# Mutations in a minibinder against phosphopantetheine adenylyltransferase

Target, phosphopantetheine adenylyltransferase: MKVLYPGSFDPLTLGHLDLIHRASVLYEEVIIAVLENSTKSPTFSVSRRIEQIKESTKELSKIKILSYKGLTVECAKSLDVDFILRGLRAMSDFEYELQIAHTNRSIDKSIETIFLATEARHSFLSSSVVKEVAMFGGNIDHMVPAIVAKDLYKIYKQGDI

Starting design, an 86-residue minibinder: GMSPEEILAEAVRRFGPDDAYVEAVRDALEQAKRAPDPESPAIKRFLAIVADLGALDRDDVPDPEDRALQRAVFQRLVEWVEEKLQ

The predicted pose of the binder on its target:
Amino acid sequence: MKVLYPGSFDPLTLGHLDLIHRASVLYEEVIIAVLENSTKSPTFSVSRRIEQIKESTKELSKIKILSYKGLTVECAKSLDVDFILRGLRAMSDFEYELQIAHTNRSIDKSIETIFLATEARHSFLSSSVVKEVAMFGGNIDHMVPAIVAKDLYKIYKQGDI
Amino acid sequence: GMSPEEILAEAVRRFGPDDAYVEAVRDALEQAKRAPDPESPAIKRFLAIVADLGALDRDDVPDPEDRALQRAVFQRLVEWVEEKLQ
């Protein structure tokens, strides 16, 4: 059974890594799919995001990393995956996530969505929160992998906003 | 709630007419207008666009007001299709 984990990963967080690790225990292959055009102003290039994920998952043997343009369901079909992975955070809207999953399944009934509950300590951790903390000169070592922290400190080290 | 046209106008106001998110909303609305029945390729493409729009609010949108707009857009577009298909 193969699972697709789509996202921008801009940047990758420890919340994302937790889900990747847990999925790698449960499934034969975890395909991490980086969306190429997720925002108008990405912090990291697609190639840099792939490098960050690769370094952060180098100890895992069941990981495939790629990028894609276009629609997530089309990506899932092209890779012949069984599941799309979503994380449920403590403040996430379960009904809203069900609507997304229902919508995807209505397009292709062979593609199911699985949910993994995010650990409580990551319940409000997101790429946007990480960037905000880093932008104001805060410590992000406990929020992201080391390669990501180094990259963000380099980008935001030049002053207060 | 807001009409589809009102939703697009609000998205244009907040993000600009050439923003990738705004382009996706416009494309979704155009697909829905072309859909003659619930099994049409236009409806399937609309739903795929809408699902991807819904999935963005967690990782890429730092402003709470922008997240609220994106959630409202997703839910209204799903509701609109449900109304059209009933």

The site includes the target's L71 and T72, a helical face running from Y96 to I107 with D93 nearby, and a polar region around S8, H16, R86, R89, S127 and S128. Binder helix 3 spans target L71, T103 and I107, the following loop reaches the polar region, and helix 4 lies against target Y96 and Q99.

All structures and outcomes here come from computation, not from experiments. Each mutant is compared with its parent, the best design up to that point. Mutated positions always belong to the binder.

## D52W and D60Q

In helix 3, D52 rests against target L71 and hydrogen bonds to the side chain and backbone of target T72. Loop residue D60 hydrogen bonds to target S8 and touches T39. Predicted affinity falls sharply, and the binder cannot be placed reliably. Tryptophan probably cannot replace a compact hydrogen-bond acceptor, though D60Q may share the blame.

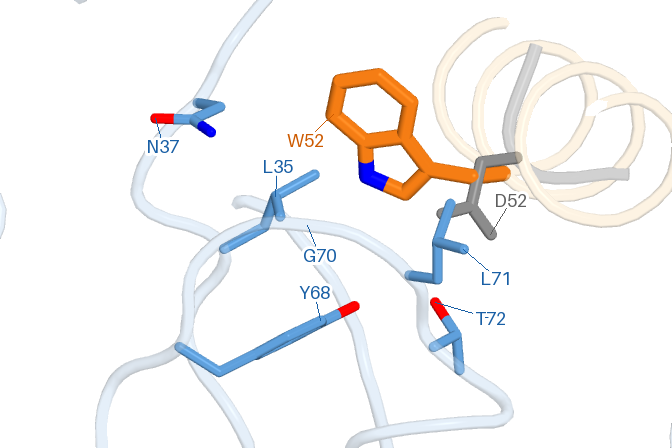
D52W beside target L35, N37, Y68, G70, L71 and T72, with the old side chain gray, the new one orange and target residues blue. In every panel, a dashed line is a polar contact in that particular model; only those that persist from model to model count as bonds in the text.

## Q75R

Q75, in helix 4, lies against target Y96 and hydrogen bonds to Q99. Arginine brings a large predicted gain, and this mutant becomes the parent. R75 keeps both partners and adds a salt bridge to target D93, the likely source of the improvement. Elsewhere, binder R45 loses its contacts with target L71 and E74.

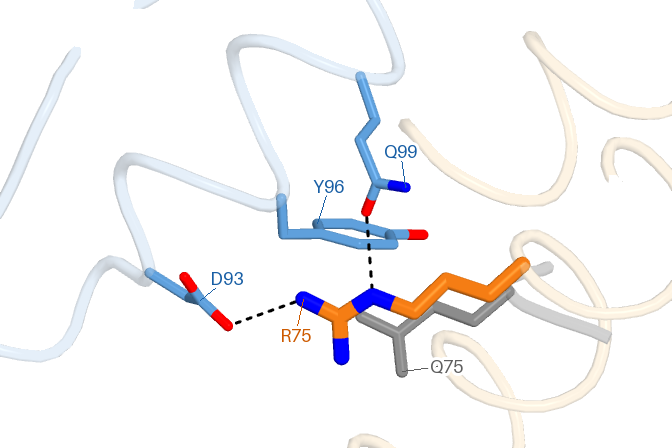
Q75R with target D93, Y96 and Q99.

## D18L and L47R

Loop residue D18 grazes target K40, while L47 in helix 3 sits against target T103 and I107. The pair is predicted to be very damaging. L18 has no consistent partner, and R47 contacts target T103, S106 and I107. A charge may suit this partly nonpolar patch poorly, but its effect cannot be separated from losing an acid near target K40.

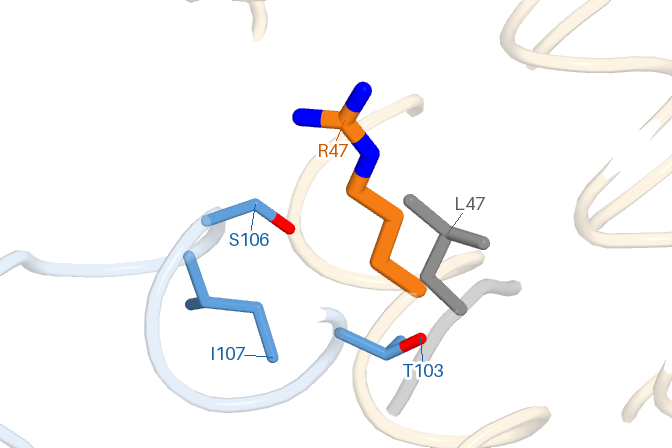
L47R with target T103, S106 and I107.

## R58Q and K84L

Neither R58, in the loop after helix 3, nor K84, in helix 4, holds a stable target contact in the parent. Predicted affinity rises, and both mutations are carried forward. The Q58 backbone hydrogen bonds to target S128, while L84 stays unengaged. Binder K44 picks up target I107, and binder A55 lets go of target I100. Removing a positive charge near target R86 and R89 may help, although neither mutation is tested alone.

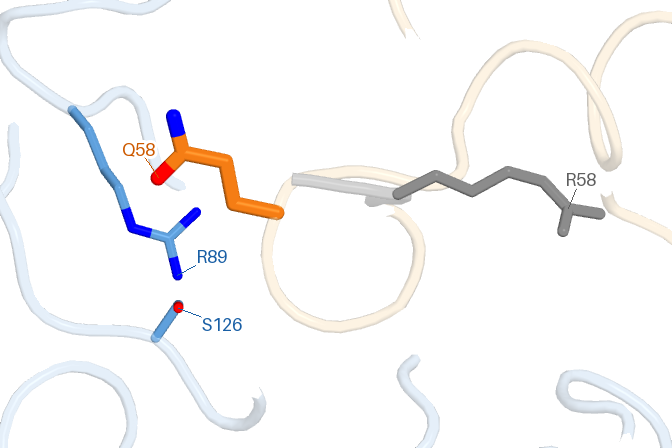
R58Q with target R89 and S126, the old binder overlaid on the new pose.

## L47V and Q70R

L47 contacts target T103 and I107, and Q70 in helix 4 just reaches target Y96. The result is a large predicted loss. V47 only brushes target T103, and R70 finds no lasting partner. Binder Q58 and D59 lose their bonds to target S128 and S127, while new contacts form with target T39 and R89. Valine may be too short for this patch, though Q70R could also contribute.

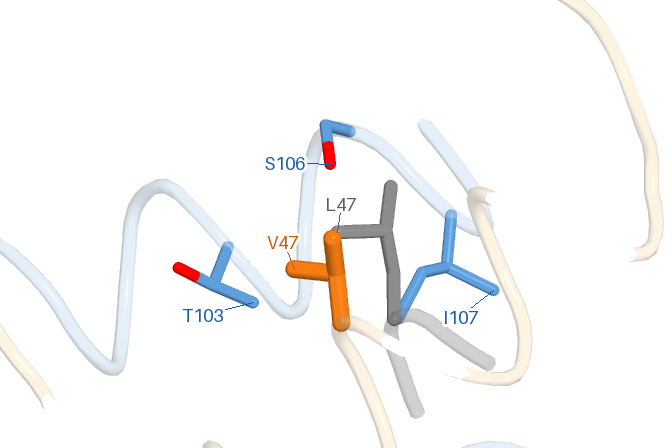
L47V with target T103, S106 and I107.

## A51E and D52N

A51, in helix 3, lightly touches target I100, T103 and N104, and its neighbor D52 hydrogen bonds to target T72. Predicted affinity drops steeply, leaving no dependable model of the complex. Glutamate may crowd the space around alanine, while asparagine keeps aspartate's size but loses its charge and swaps an acceptor for a donor. Either could be responsible.

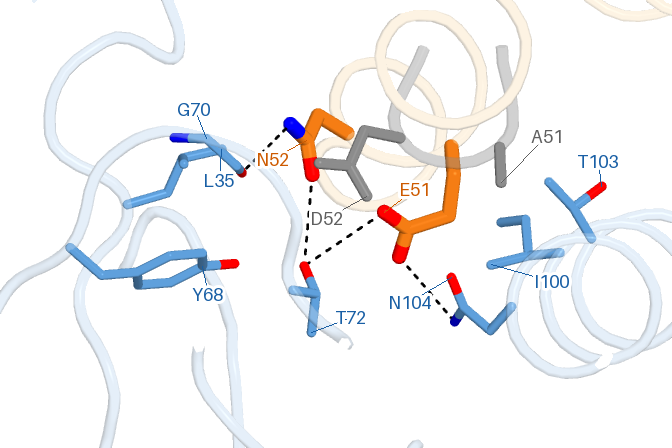
D52N and A51E with target L35, Y68, G70, T72, I100, T103 and N104.

## K44S and D52T

K44, in helix 3, leans on target I107, and D52 engages target L71 and T72. These mutations are predicted to be severely damaging, and the binding mode becomes uncertain. Serine probably lacks the reach of lysine, and branched threonine is unlikely to reproduce a carboxylate's hydrogen bonds.

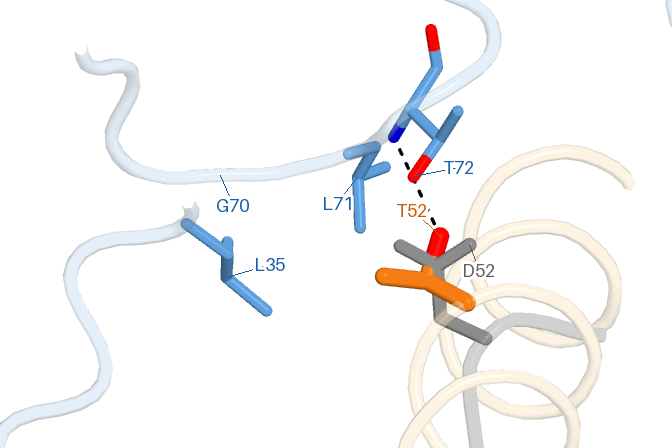
D52T with target L35, G70, L71 and T72.

## L56E and D59L

In the loop after helix 3, L56 skims target S38. D59 forms a salt bridge with target R89 and hydrogen bonds to target H16 and the S127 backbone. A large predicted loss follows. L59 makes no persistent contact, E56 sits near the like charge of target E97, and binder Q58 and D60 lose their bonds to target S128 and S8. Lost polar pairing and added repulsion are both plausible causes.

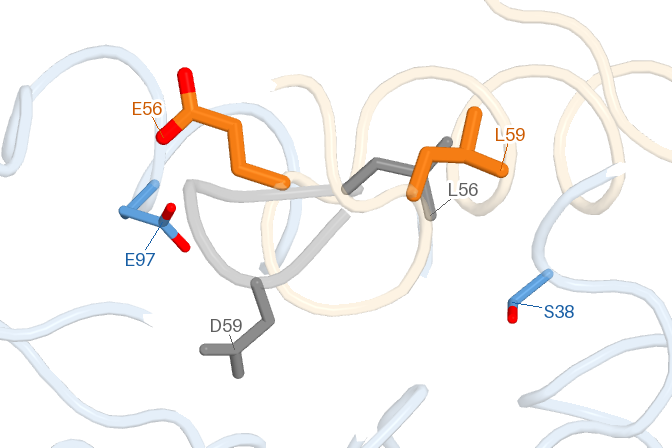
D59L and L56E with target S38 and E97, the old binder overlaid on the new pose.

## Q70L

Q70 makes only glancing contact with target Y96. Leucine is predicted to be tolerated, with essentially no change, and the parent is retained. L70 touches the same tyrosine just as lightly, suggesting that neither side chain contributes much.

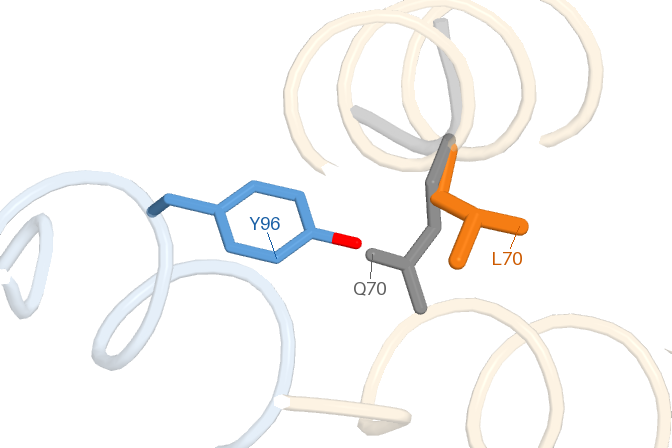
Q70L with target Y96.

## A51N and D52N

A51 sits at the edge of contact with target I100, T103 and N104, while D52 bonds to target T72. With asparagine at both positions, predicted affinity falls far below the parent's, and no convincing placement emerges. Added charge at position 51 is therefore not needed for a loss, but extra bulk there and the shared D52N both remain possible explanations.

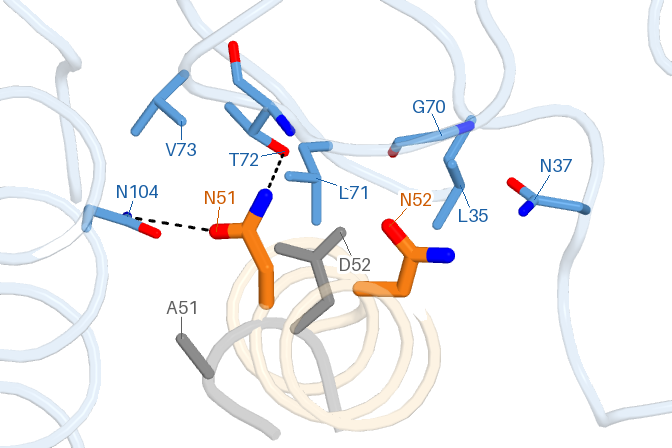
D52N and A51N with target L35, N37, G70, L71, T72, V73 and N104.

## R71D

Binder R71, in helix 4, forms a salt bridge with target D93 and lies against Y96. Reversing its charge produces a large predicted loss, and the modelled complex is too uncertain to show new contacts. Aspartate would probably turn attraction to target D93 into repulsion and cover less of the tyrosine.

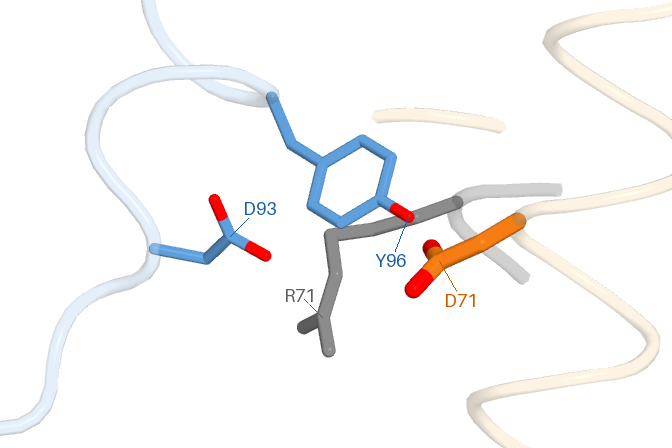
R71D with target D93 and Y96.

## Y21A and F74M

Y21, in helix 2, brushes target L71. F74, in helix 4, nestles among target Y96, Q99, I100 and T103. The combination is predicted to be highly damaging, with no reliable binding geometry. Flexible methionine may fill this surface less well than an aromatic ring, while removing Y21 could disturb the binder's own fold.

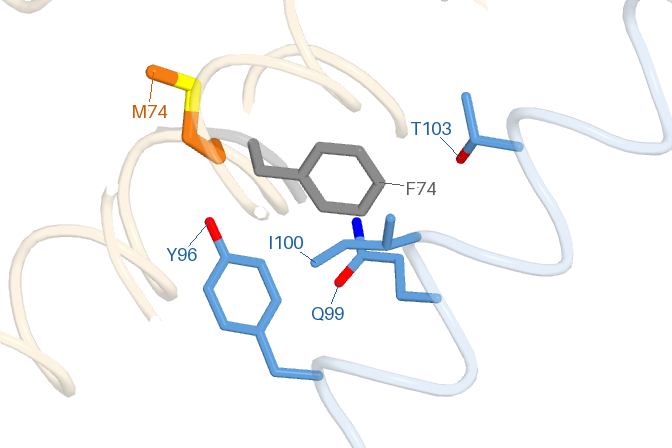
F74M with target Y96, Q99, I100 and T103.

## G16Q and I49K

Loop residue G16 scarcely meets target K40, and I49 in helix 3 presses against target L71. Predicted affinity falls. Q16 now lies along target K40 and K49 still reaches target L71, but binder D52 loses contact with that leucine. Lysine may be a poorer neighbor for a nonpolar side chain, or replacing glycine may strain the loop.

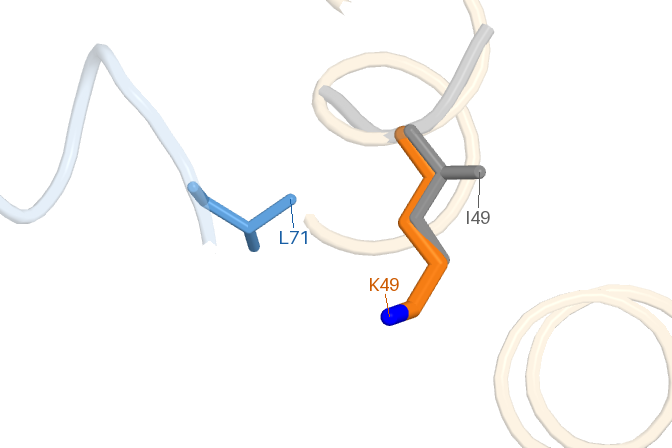
I49K with target L71.

## E23R and V78T

E23, in helix 2, has no regular target partner, and V78, in helix 4, grazes target T103. The pair is predicted to be advantageous, and the mutant becomes the parent. R23 remains unengaged and T78 touches target T103 just as lightly, while binder A55 regains target I100. The contacts of the mutated residues do not explain the gain.

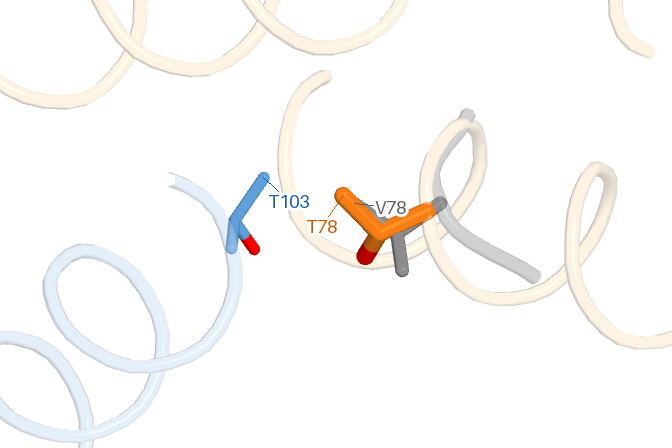
V78T with target T103.

## K44W

K44 rests on target I107. Tryptophan here causes a large predicted loss. W44 spreads across target H102, T103, S106 and I107, but the binder shifts: its L47 leaves target T103 and I107, and its D52 leaves target L71. The bulky ring seems to displace useful packing, and new contacts with target Y96 and S128 do not compensate.

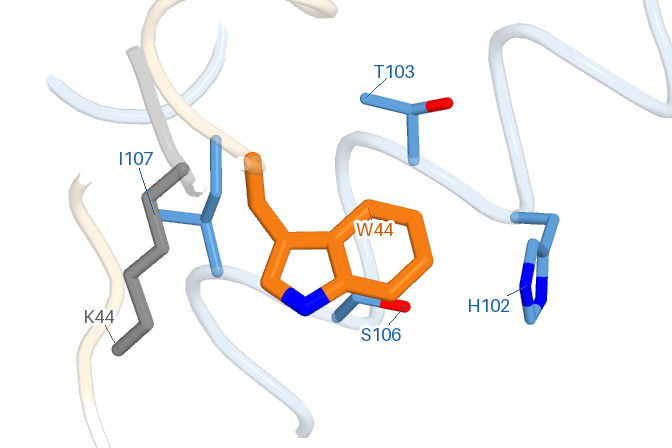
K44W with target H102, T103, S106 and I107, the old binder overlaid on the new pose.

## L47V and D60E

L47 covers target T103 and I107, and D60 hydrogen bonds to target S8. Predicted affinity falls steeply, and the binder's position is unresolved. Both mutations preserve chemical character, which suggests that length or shape matters. L47V also appears in an earlier large loss, so the effect of D60E itself is unclear.

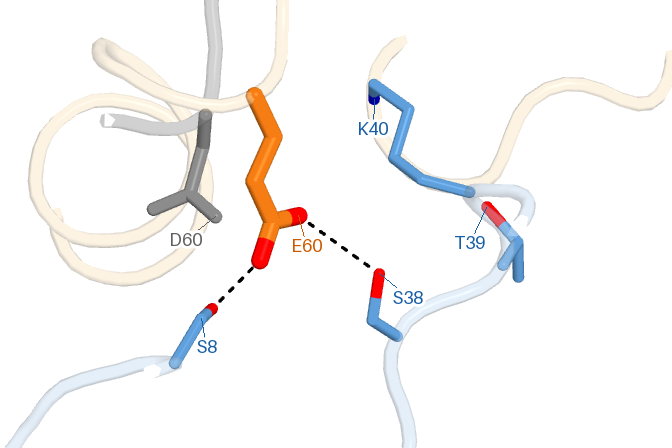
D60E with target S8, S38, T39 and K40.

## D59E and D60R

D59 links target H16, R89 and S127, while D60 bonds to target S8. The mutant shows a large predicted loss. E59 keeps target H16 and reaches the S8 backbone, but gives up R89 and S127. R60 bonds to the backbone of target S38, and binder Q58 loses target S128. The longer acid may fit this network poorly, and arginine may be unwelcome near the target's basic residues.

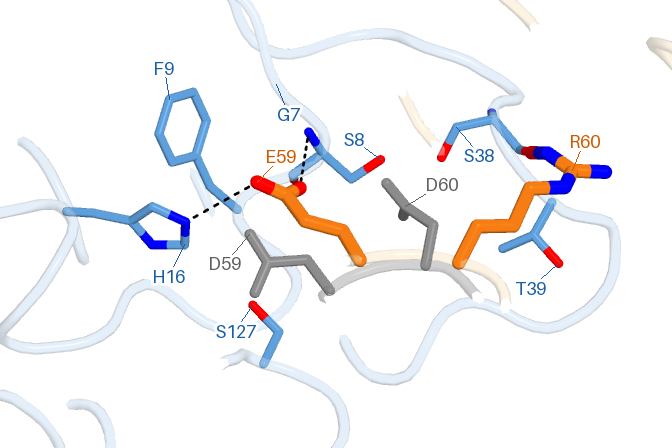
D59E and D60R with target G7, S8, F9, H16, S38, T39 and S127.

## The design with E23R, R58Q, Q75R, V78T and K84L

The best design overall: GMSPEEILAEAVRRFGPDDAYVRAVRDALEQAKRAPDPESPAIKRFLAIVADLGALDQDDVPDPEDRALQRAVFRRLTEWVEELLQ

It shows a large predicted gain over the start, and its interface is modelled with confidence.

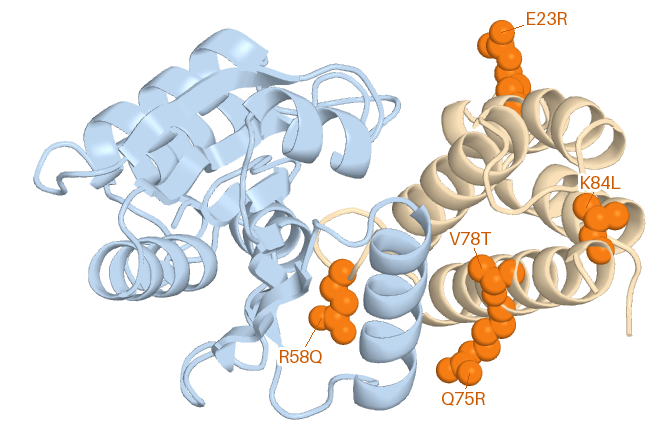
The whole final complex, with the target pale blue, the binder pale orange and side chains that differ from the start as orange spheres.

## What this target wants from a binder

On helix 3, the predictions favor aspartate at binder position 52 to hydrogen bond with target T72. Every mutant replacing it loses a reliable binding mode, though each carries a second mutation. Around it, they favor nonpolar side chains: A48 and I49 against target L71, L47 against target T103 and I107, and a small A51.

In the following loop, they favor short acids, with D59 facing target H16, R89 and S127, and D60 facing target S8. Neutral Q58 accompanies a predicted gain. These preferences also rest on paired mutations.

On helix 4, they favor aromatic F74 against target Y96, Q99, I100 and T103, and arginines at 71 and 75 near target D93. Single mutations support both arginines, although in the final model only R71 keeps the salt bridge, while R75 hydrogen bonds to target Q99.

The predictions argue most directly against an acid at binder position 71 and tryptophan at 44, where broader local contact comes with a shifted binder. More tentatively, they disfavor positive charge at 47 or 49, a shorter side chain at 47, extra bulk at 51, loss of the ring at 74, and replacement of the aspartates at 52, 59 and 60.